# Reading a minibinder's interface with an NTF2-family protein

The target, a nuclear transport factor 2 family protein from Hyphomicrobiales: MMPDRKRVESLVQHTVEGRLIEALETFYHEDVVMQENNLPPRIGLAASIERQKMAKAAAMEIHEIKAASVLIDGDRAAIEWHAEWTLPNGTRVRIEEVALQTWKGDRIIHERFFYDMSPLIGAGIEPQ

The starting binder, 69 residues long: MEPFLNLMIRILLSIALKEYKENGEAKITTKNNVEIRIVRKDGIIYLYIGGKRYELKEMLKFFNMKLKQ

In silico complex, binder last:
């Protein structure tokens, strides 16, 4: 069953408004699988909510969250996200990504994100 | 949107780890007075965000990262 365009647009509106935890609770299956680039997939909505809570506690300043493109075909949706924020040390960061979603009913069961990875390597941590 | 959050946390951890490596500890206070700290205690490196404590190794794993070396 493919998602209603209005449902996808509601997800977009929640996200643009910064209601990220609510968006996770409303539009995602409990067993959602998420994968960024080629990193090992992560399973489970509860972990995603915990990551959002940690980001919220870090008190980063979000300047923009925008859906530049929203494409829907069958049970798949692709959203081009643009976001910009300021880190606690004053560094300003801008990221653009494509989120490719598989919907099951009115909730997302799989989402993969494609984006140009920033240079995190060299600060004492590396991808695993 | 999850990668933006992951990336923000990873960048923040990288900054804090650099300070930790230089000073033996790290402390970043946000404009909302949230404290982000890295300290070593009993051989374990801990990260505090707003008073909540995490073991750094486990947090890095949570974000698909590990310490170099």
């Amino acid at each position: 069953m493919m998602p209603d365009r209005k449902r996808v647009e509601s997800l977009v509106q929640h996200t643009v408004e910064g209601r990220l935890i609510e968006a996770l609770e409303t539009f995602y299956h409990e067993d959602v699988v998420m994968q960024e680039n080629n990193l090992p997939p992560r399973i489970g909505l509860a972990a995603s909510i915990e990551r959002q809570k940690m980001a919220k506690a870090a008190a980063m300043e979000i300047h923009e969250i925008k859906a530049a493109s929203v494409l829907i075909d069958g049970d798949r949706a692709a959203i081009e996200w643009h976001a910009e924020w300021t880190l606690p040390n004053g560094t300003r960061v801008r990221i653009e990504e494509v989120a490719l979603q598989t919907w099951k009913g009115d909730r997302i069961i799989h989402e993969r994100f494609f984006y140009d990875m920033s240079p995190l390597i060299g600060a004492g941590i590396e991808p695993q | 949107m999850e990668p933006f959050l992951n990336l923000m946390i990873r960048i923040l951890l990288s900054i804090a780890l650099k300070e930790y490596k230089e000073n033996g500890e790290a402390k970043i206070t946000t404009k909302n007075n949230v404290e982000i700290r890295i300290v070593r205690k009993d051989g374990i490196i801990y990260l505090y965000i707003g008073g909540k404590r995490y073991e750094l190794k486990e947090m890095l794993k949570f974000f698909n990262m590990k310490l170099k070396q």

The binder's first helix reaches into a pocket containing target Leu20, Trp81, Ala83 and Trp85, with acidic Glu36 and Glu97 nearby. Its second helix lies against target Arg51 and Met54, and its tail follows the target's C-terminal loop.

All structures and outcomes here come from computer prediction, not experiment. Each mutant is compared with the parent sequence, the best design up to that point.

## The tail, second helix and pocket

How would Leu67→His change the binder's engagement with the target?

Result: Predicted engagement is about unchanged. Leu67, in the tail, only grazes target Gly124, Ile125 and Glu126. Histidine makes no lasting contact, but there seems little to lose.

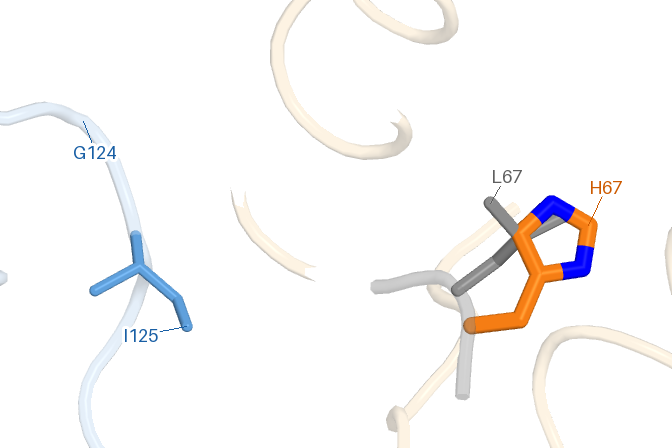
Leu67→His near target Gly124 and Ile125, with the old side chain gray, the new one orange and target residues blue. Throughout, dashed lines are the polar contacts of just the one model drawn; the text counts only contacts that most of the models share.

Is Phe4→Gln/Met65→Arg/Leu67→Val expected to increase affinity?

Result: No; a decrease is expected. In the parent, first-helix Phe4 rests against target Ala83 and Trp85, and the tail's Met65 against target Ile125 and Pro127. The mutant cannot be placed reliably. Polar groups at these greasy spots are likelier culprits than trimming peripheral Leu67, though nothing here separates them.

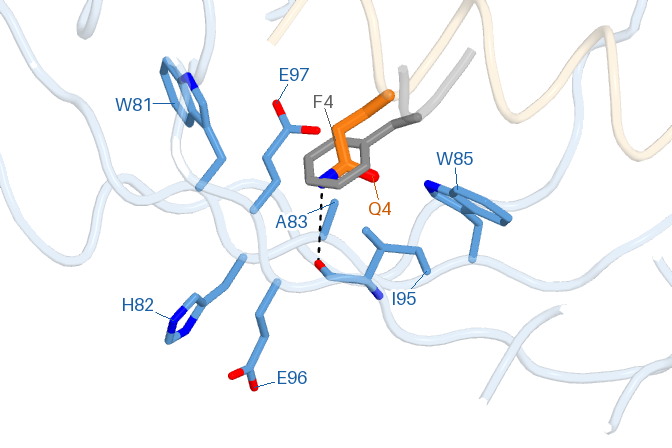
Phe4→Gln among target Trp81, Ala83, Trp85 and Glu97.

If the parent acquires Phe63→Ile, which way would binding move?

Result: Probably nowhere; the prediction stays flat. Phe63, in the second helix, leans on target Arg51 and Met54. Isoleucine loses that contact while binder Ile9 picks up target Met54, so the ring appears dispensable.

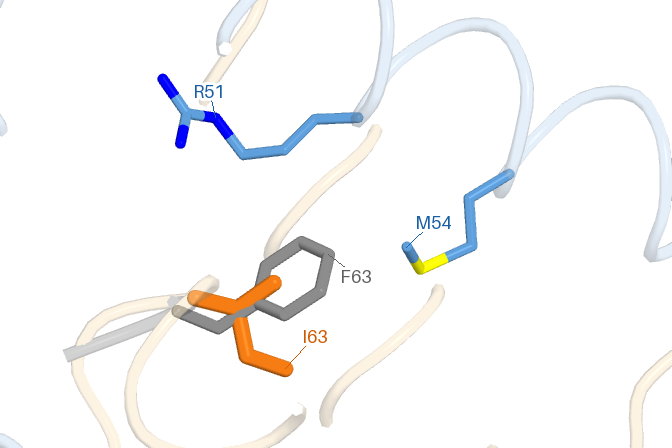
Phe63→Ile beside target Arg51 and Met54.

How does Phe4→Lys affect the thermodynamic favourability of binding?

Result: It is predicted to go down. Lysine reaches target Trp81 and Ala83 and forms a salt bridge with target Glu97, but gives up phenylalanine's contact with target Trp85. The ion pair probably cannot repay the cost of burying a charge in this pocket.

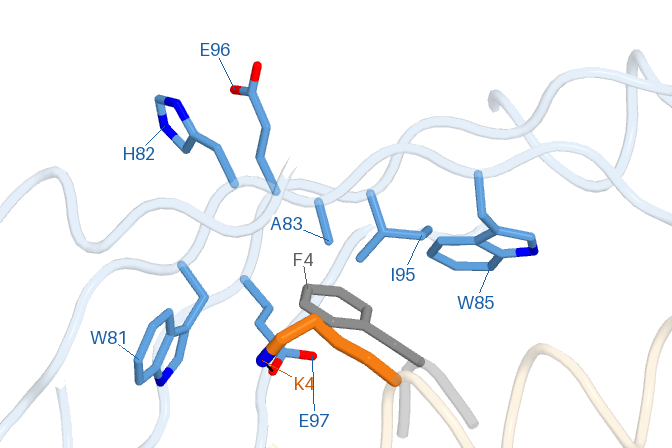
Phe4→Lys among target Trp81, Ala83, Trp85 and Glu97.

Phe63→Asp/Met65→Lys: keep or toss?

Result: Toss; predicted binding worsens sharply. Charges replace the hydrophobic side chains that met target Met54 and Ile125, and no dependable arrangement emerges. Either mutation could be responsible.

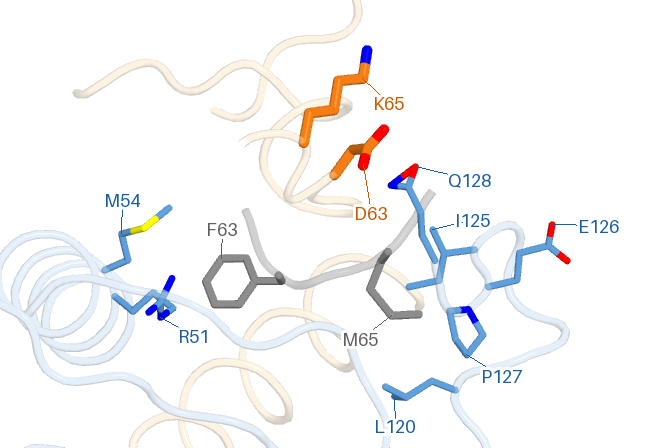
Phe63→Asp/Met65→Lys, overlaid on the parent's pose, near target Arg51, Met54, Ile125 and Pro127.

Is Met1→Gln/Phe63→Pro/Leu67→His better, worse or the same as the parent?

Result: Far worse, by prediction, with no trustworthy placement. His67 was tolerated alone, which points toward the other mutations. Glutamine may suit target Thr15, Ile65 and Trp81 less well than Met1 does, and proline may distort the second helix.

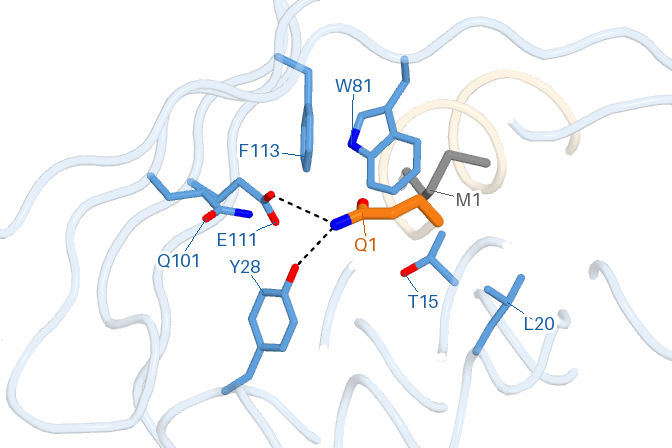
Met1→Gln near target Thr15, Leu20, Trp81 and Phe113.

How would Leu17→Val/Phe62→Tyr change engagement?

Result: Modelled engagement stays about level. First-helix Val17 retains leucine's contact with target Ile125 and adds target Gly124. Tyr62, in the second helix, keeps the backbone hydrogen bond to target Arg51 and the packing on target Met54, but leaves target Ala47 and Glu50. This mutant is not adopted.

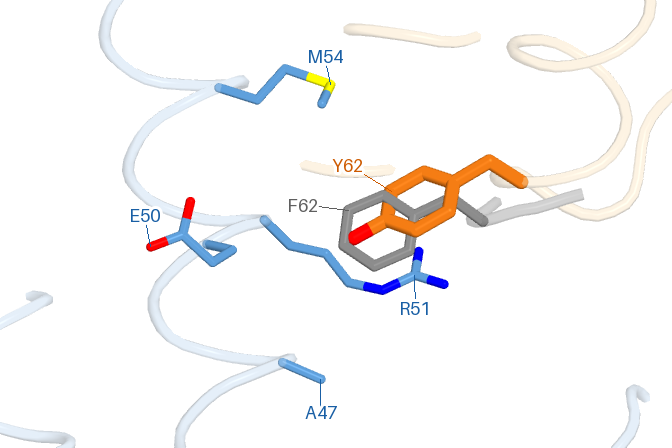
Phe62→Tyr beside target Ala47, Glu50, Arg51 and Met54.

## The first helix and the acidic patch

Is Pro3→Asp/Asn64→Gly expected to increase affinity?

Result: Yes, an increase is expected, and this becomes the parent. The contacts do not readily explain it. Asp3 keeps proline's contact with target Glu36 and Phe113, but puts a negative charge near target Glu36 and Glu97. Gly64, in the tail, abandons asparagine's hydrogen bonds to target Arg42 and Gln128. Binder Met1 does gain target Leu20, Ala23 and Leu24. Neither mutation can be credited alone.

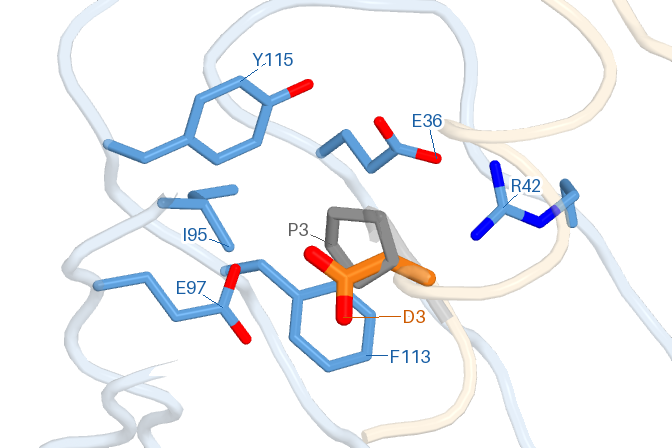
Pro3→Asp near target Glu36, Arg42, Glu97 and Phe113.

If this parent acquires Asp3→Gln/Leu5→Glu, which way would binding move?

Result: Downward, according to the prediction. Gln3 removes the like-charge pairing and hydrogen-bonds to target Tyr115, which looks helpful. Glu5, however, brings a charge to leucine's place against target Leu20, Gln52 and Ala55, and binder Met1 loses its new contacts. Burying that carboxylate is a plausible cause.

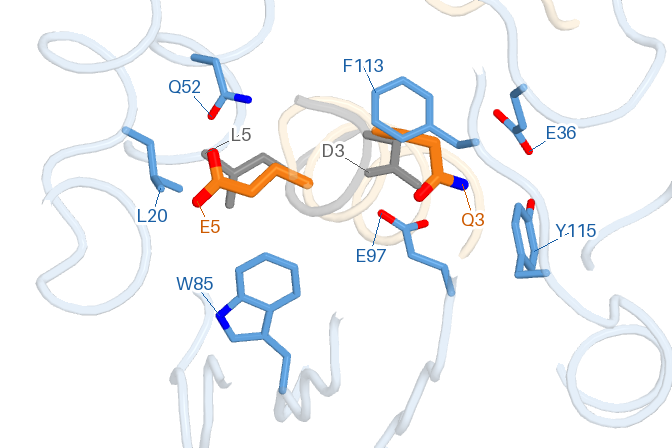
Asp3→Gln/Leu5→Glu near target Leu20, Glu36, Gln52 and Tyr115.

How does Ile9→Thr affect the favourability of binding?

Result: It is computed to go up, and Thr9 is carried forward. Isoleucine sits against target Ala55, whereas threonine only brushes target Ala55 and Met60. Meanwhile binder Phe4 and Leu5 gain target Trp85, and binder Leu7 gains target Ile95. The benefit may therefore come from how the whole helix settles.

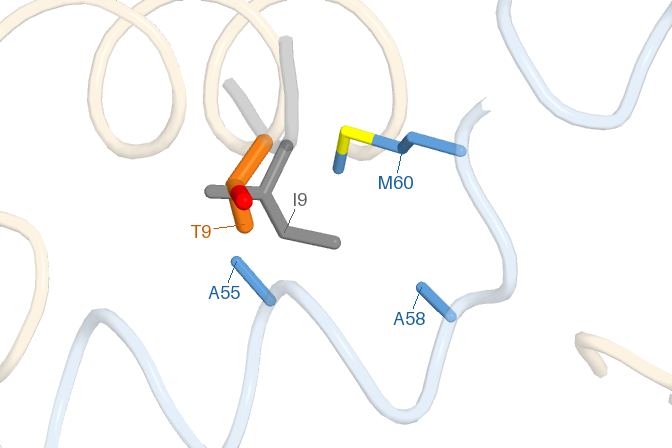
Ile9→Thr beside target Ala55, Ala58 and Met60.

## The helices and strands along the rim

Thr9→Met/Lys31→Ser/Ile38→Leu: keep or toss?

Result: Either; predicted binding is essentially unaffected, so the parent stays. Met9 makes fuller contact with target Ala55 and Met60, while Ser31, in the first strand, loses lysine's salt bridge to target Glu61. These effects might cancel. Position 38, in the second strand, has no stable target contact either way.

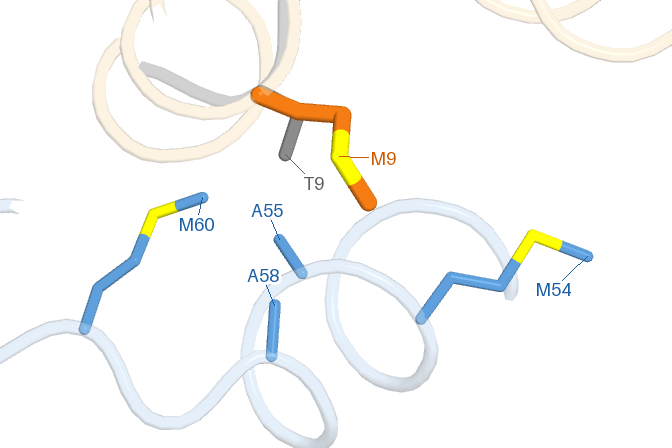
Thr9→Met beside target Met54, Ala55, Ala58 and Met60.

Is Met59→Leu better, worse or the same as the parent?

Result: About the same in the prediction, so Met59 stays. Both hydrophobic side chains reach from the second helix to target Met54, apparently doing the same job.

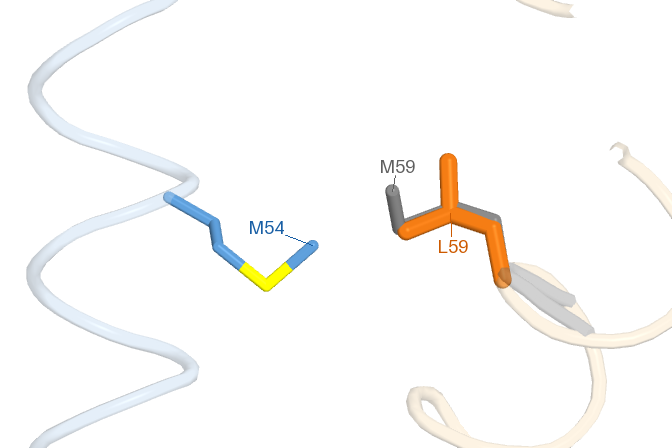
Met59→Leu against target Met54.

How would Leu5→Met/Met8→Leu/Lys31→Ser change engagement?

Result: It is predicted to weaken. Met5 trades target Trp85 for target Ile62, and Ser31 loses the salt bridge. Leu8 keeps target Met60 and Trp85 and gains Ile62, but misses target Leu87, Val93 and Ile95, which methionine reached. That shorter reach may matter, though it is not tested alone.

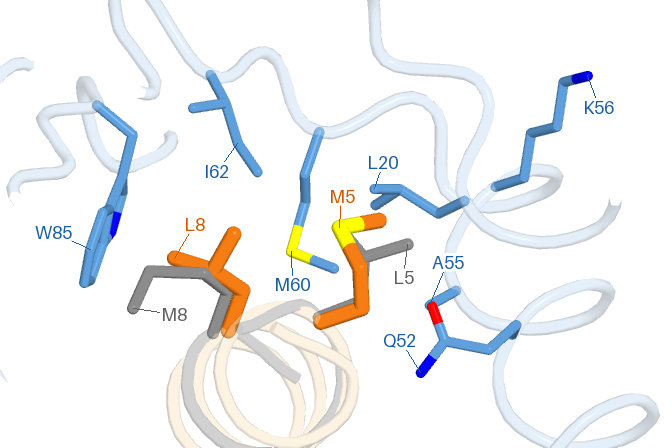
Leu5→Met/Met8→Leu among target Leu20, Met60, Ile62 and Trp85.

## The pocket and its edges

Is Phe4→Ile/Thr9→Met/Phe62→Leu expected to increase affinity?

Result: Yes, a rise is expected, giving a new parent. Ile4 retains target Ala83, Trp85 and Glu97 and adds Ile95, while releasing target Ile65 and Trp81. Binder Met1 now reaches target Ile65 and Ala83. Leu62 keeps target Glu50 and Arg51 but leaves target Met54, which Met9 now touches along with target Ala55 and Met60. The mutations may complement one another, each vacancy being filled by another side chain.

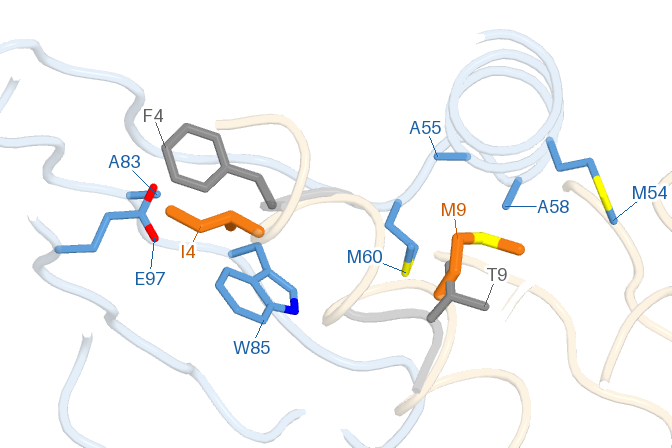
Phe4→Ile/Thr9→Met near target Met54, Ala55, Met60, Ala83 and Trp85.

If the parent acquires Leu5→Met/Glu19→Gln, which way would binding move?

Result: Upward, the prediction says, and both mutations are kept. Met5 preserves leucine's contacts with target Leu20 and Gln52 and extends to target Ile62. Position 19, further along the helix, touches the target consistently in neither form, although removing its charge could contribute. Met5 also appeared in a weaker mutant, so its value may depend on its neighbours.

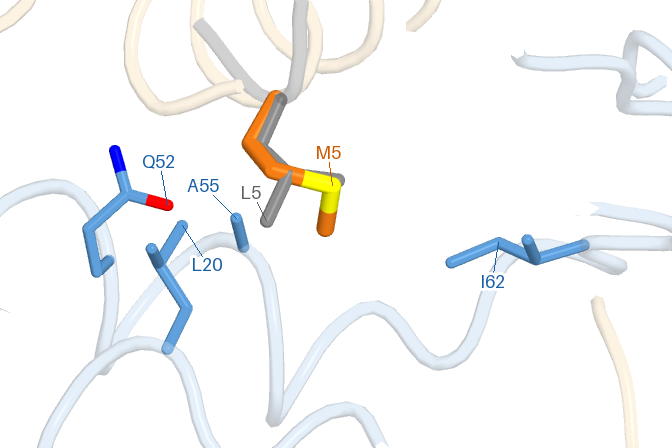
Leu5→Met among target Leu20, Gln52, Ala55 and Ile62.

How does Leu12→Lys/Ile49→Asp affect the favourability of binding?

Result: It is predicted to fall steeply, and the parent stays. First-helix Lys12 still meets target Met60 and Pro88, but brings a charge to that nonpolar surface. Asp49, in the third strand, loses isoleucine's contact with target Ala57 and only skims target Ala59. Both substitutions plausibly make these surfaces costly to bury.

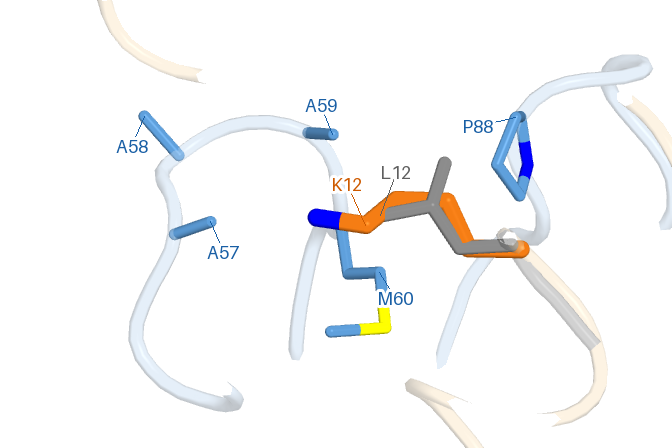
Leu12→Lys/Ile49→Asp near target Ala57, Ala59, Met60 and Pro88.

## What the target asks of a binder

The best design carries Pro3→Asp/Phe4→Ile/Leu5→Met/Ile9→Met/Glu19→Gln/Phe62→Leu/Asn64→Gly. It is predicted to bind far better than the starting sequence, with a confidently modelled interface.

Its sequence: MEDIMNLMMRILLSIALKQYKENGEAKITTKNNVEIRIVRKDGIIYLYIGGKRYELKEMLKLFGMKLKQ

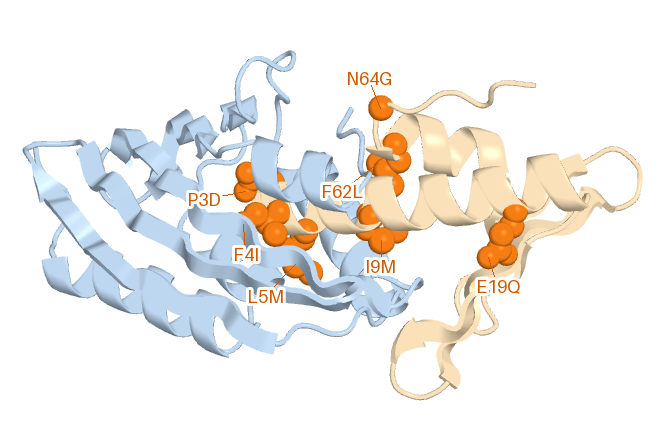
The final complex, with the target pale blue, the binder pale orange and side chains that differ from the start as orange spheres.

The predictions favor a hydrophobic face on the binder's first helix. Met1 and Ile4 fill the pocket around target Trp81, Ala83 and Trp85. Met5 reaches target Leu20 and Ile62, while Met8, Met9 and Leu12 cover target Met60. Position 9 has some latitude, since threonine also does well.

Polar partners surround that face. Binder Glu2 pairs with target Arg42 and Arg51, and binder Arg10 with target Glu36, although neither is varied here. Along the rim, binder Ile49, Met59, Leu62 and Phe63 supply nonpolar cover for the target's stretch from Glu50 to Ala57, and conservative swaps at 59, 62 and 63 are tolerated.

Above all, the predictions disfavor new charges on hydrophobic contacts. The evidence is direct at binder position 4, even with a salt bridge available, and comes from combined mutations at 5, 12, 49, 63 and 65.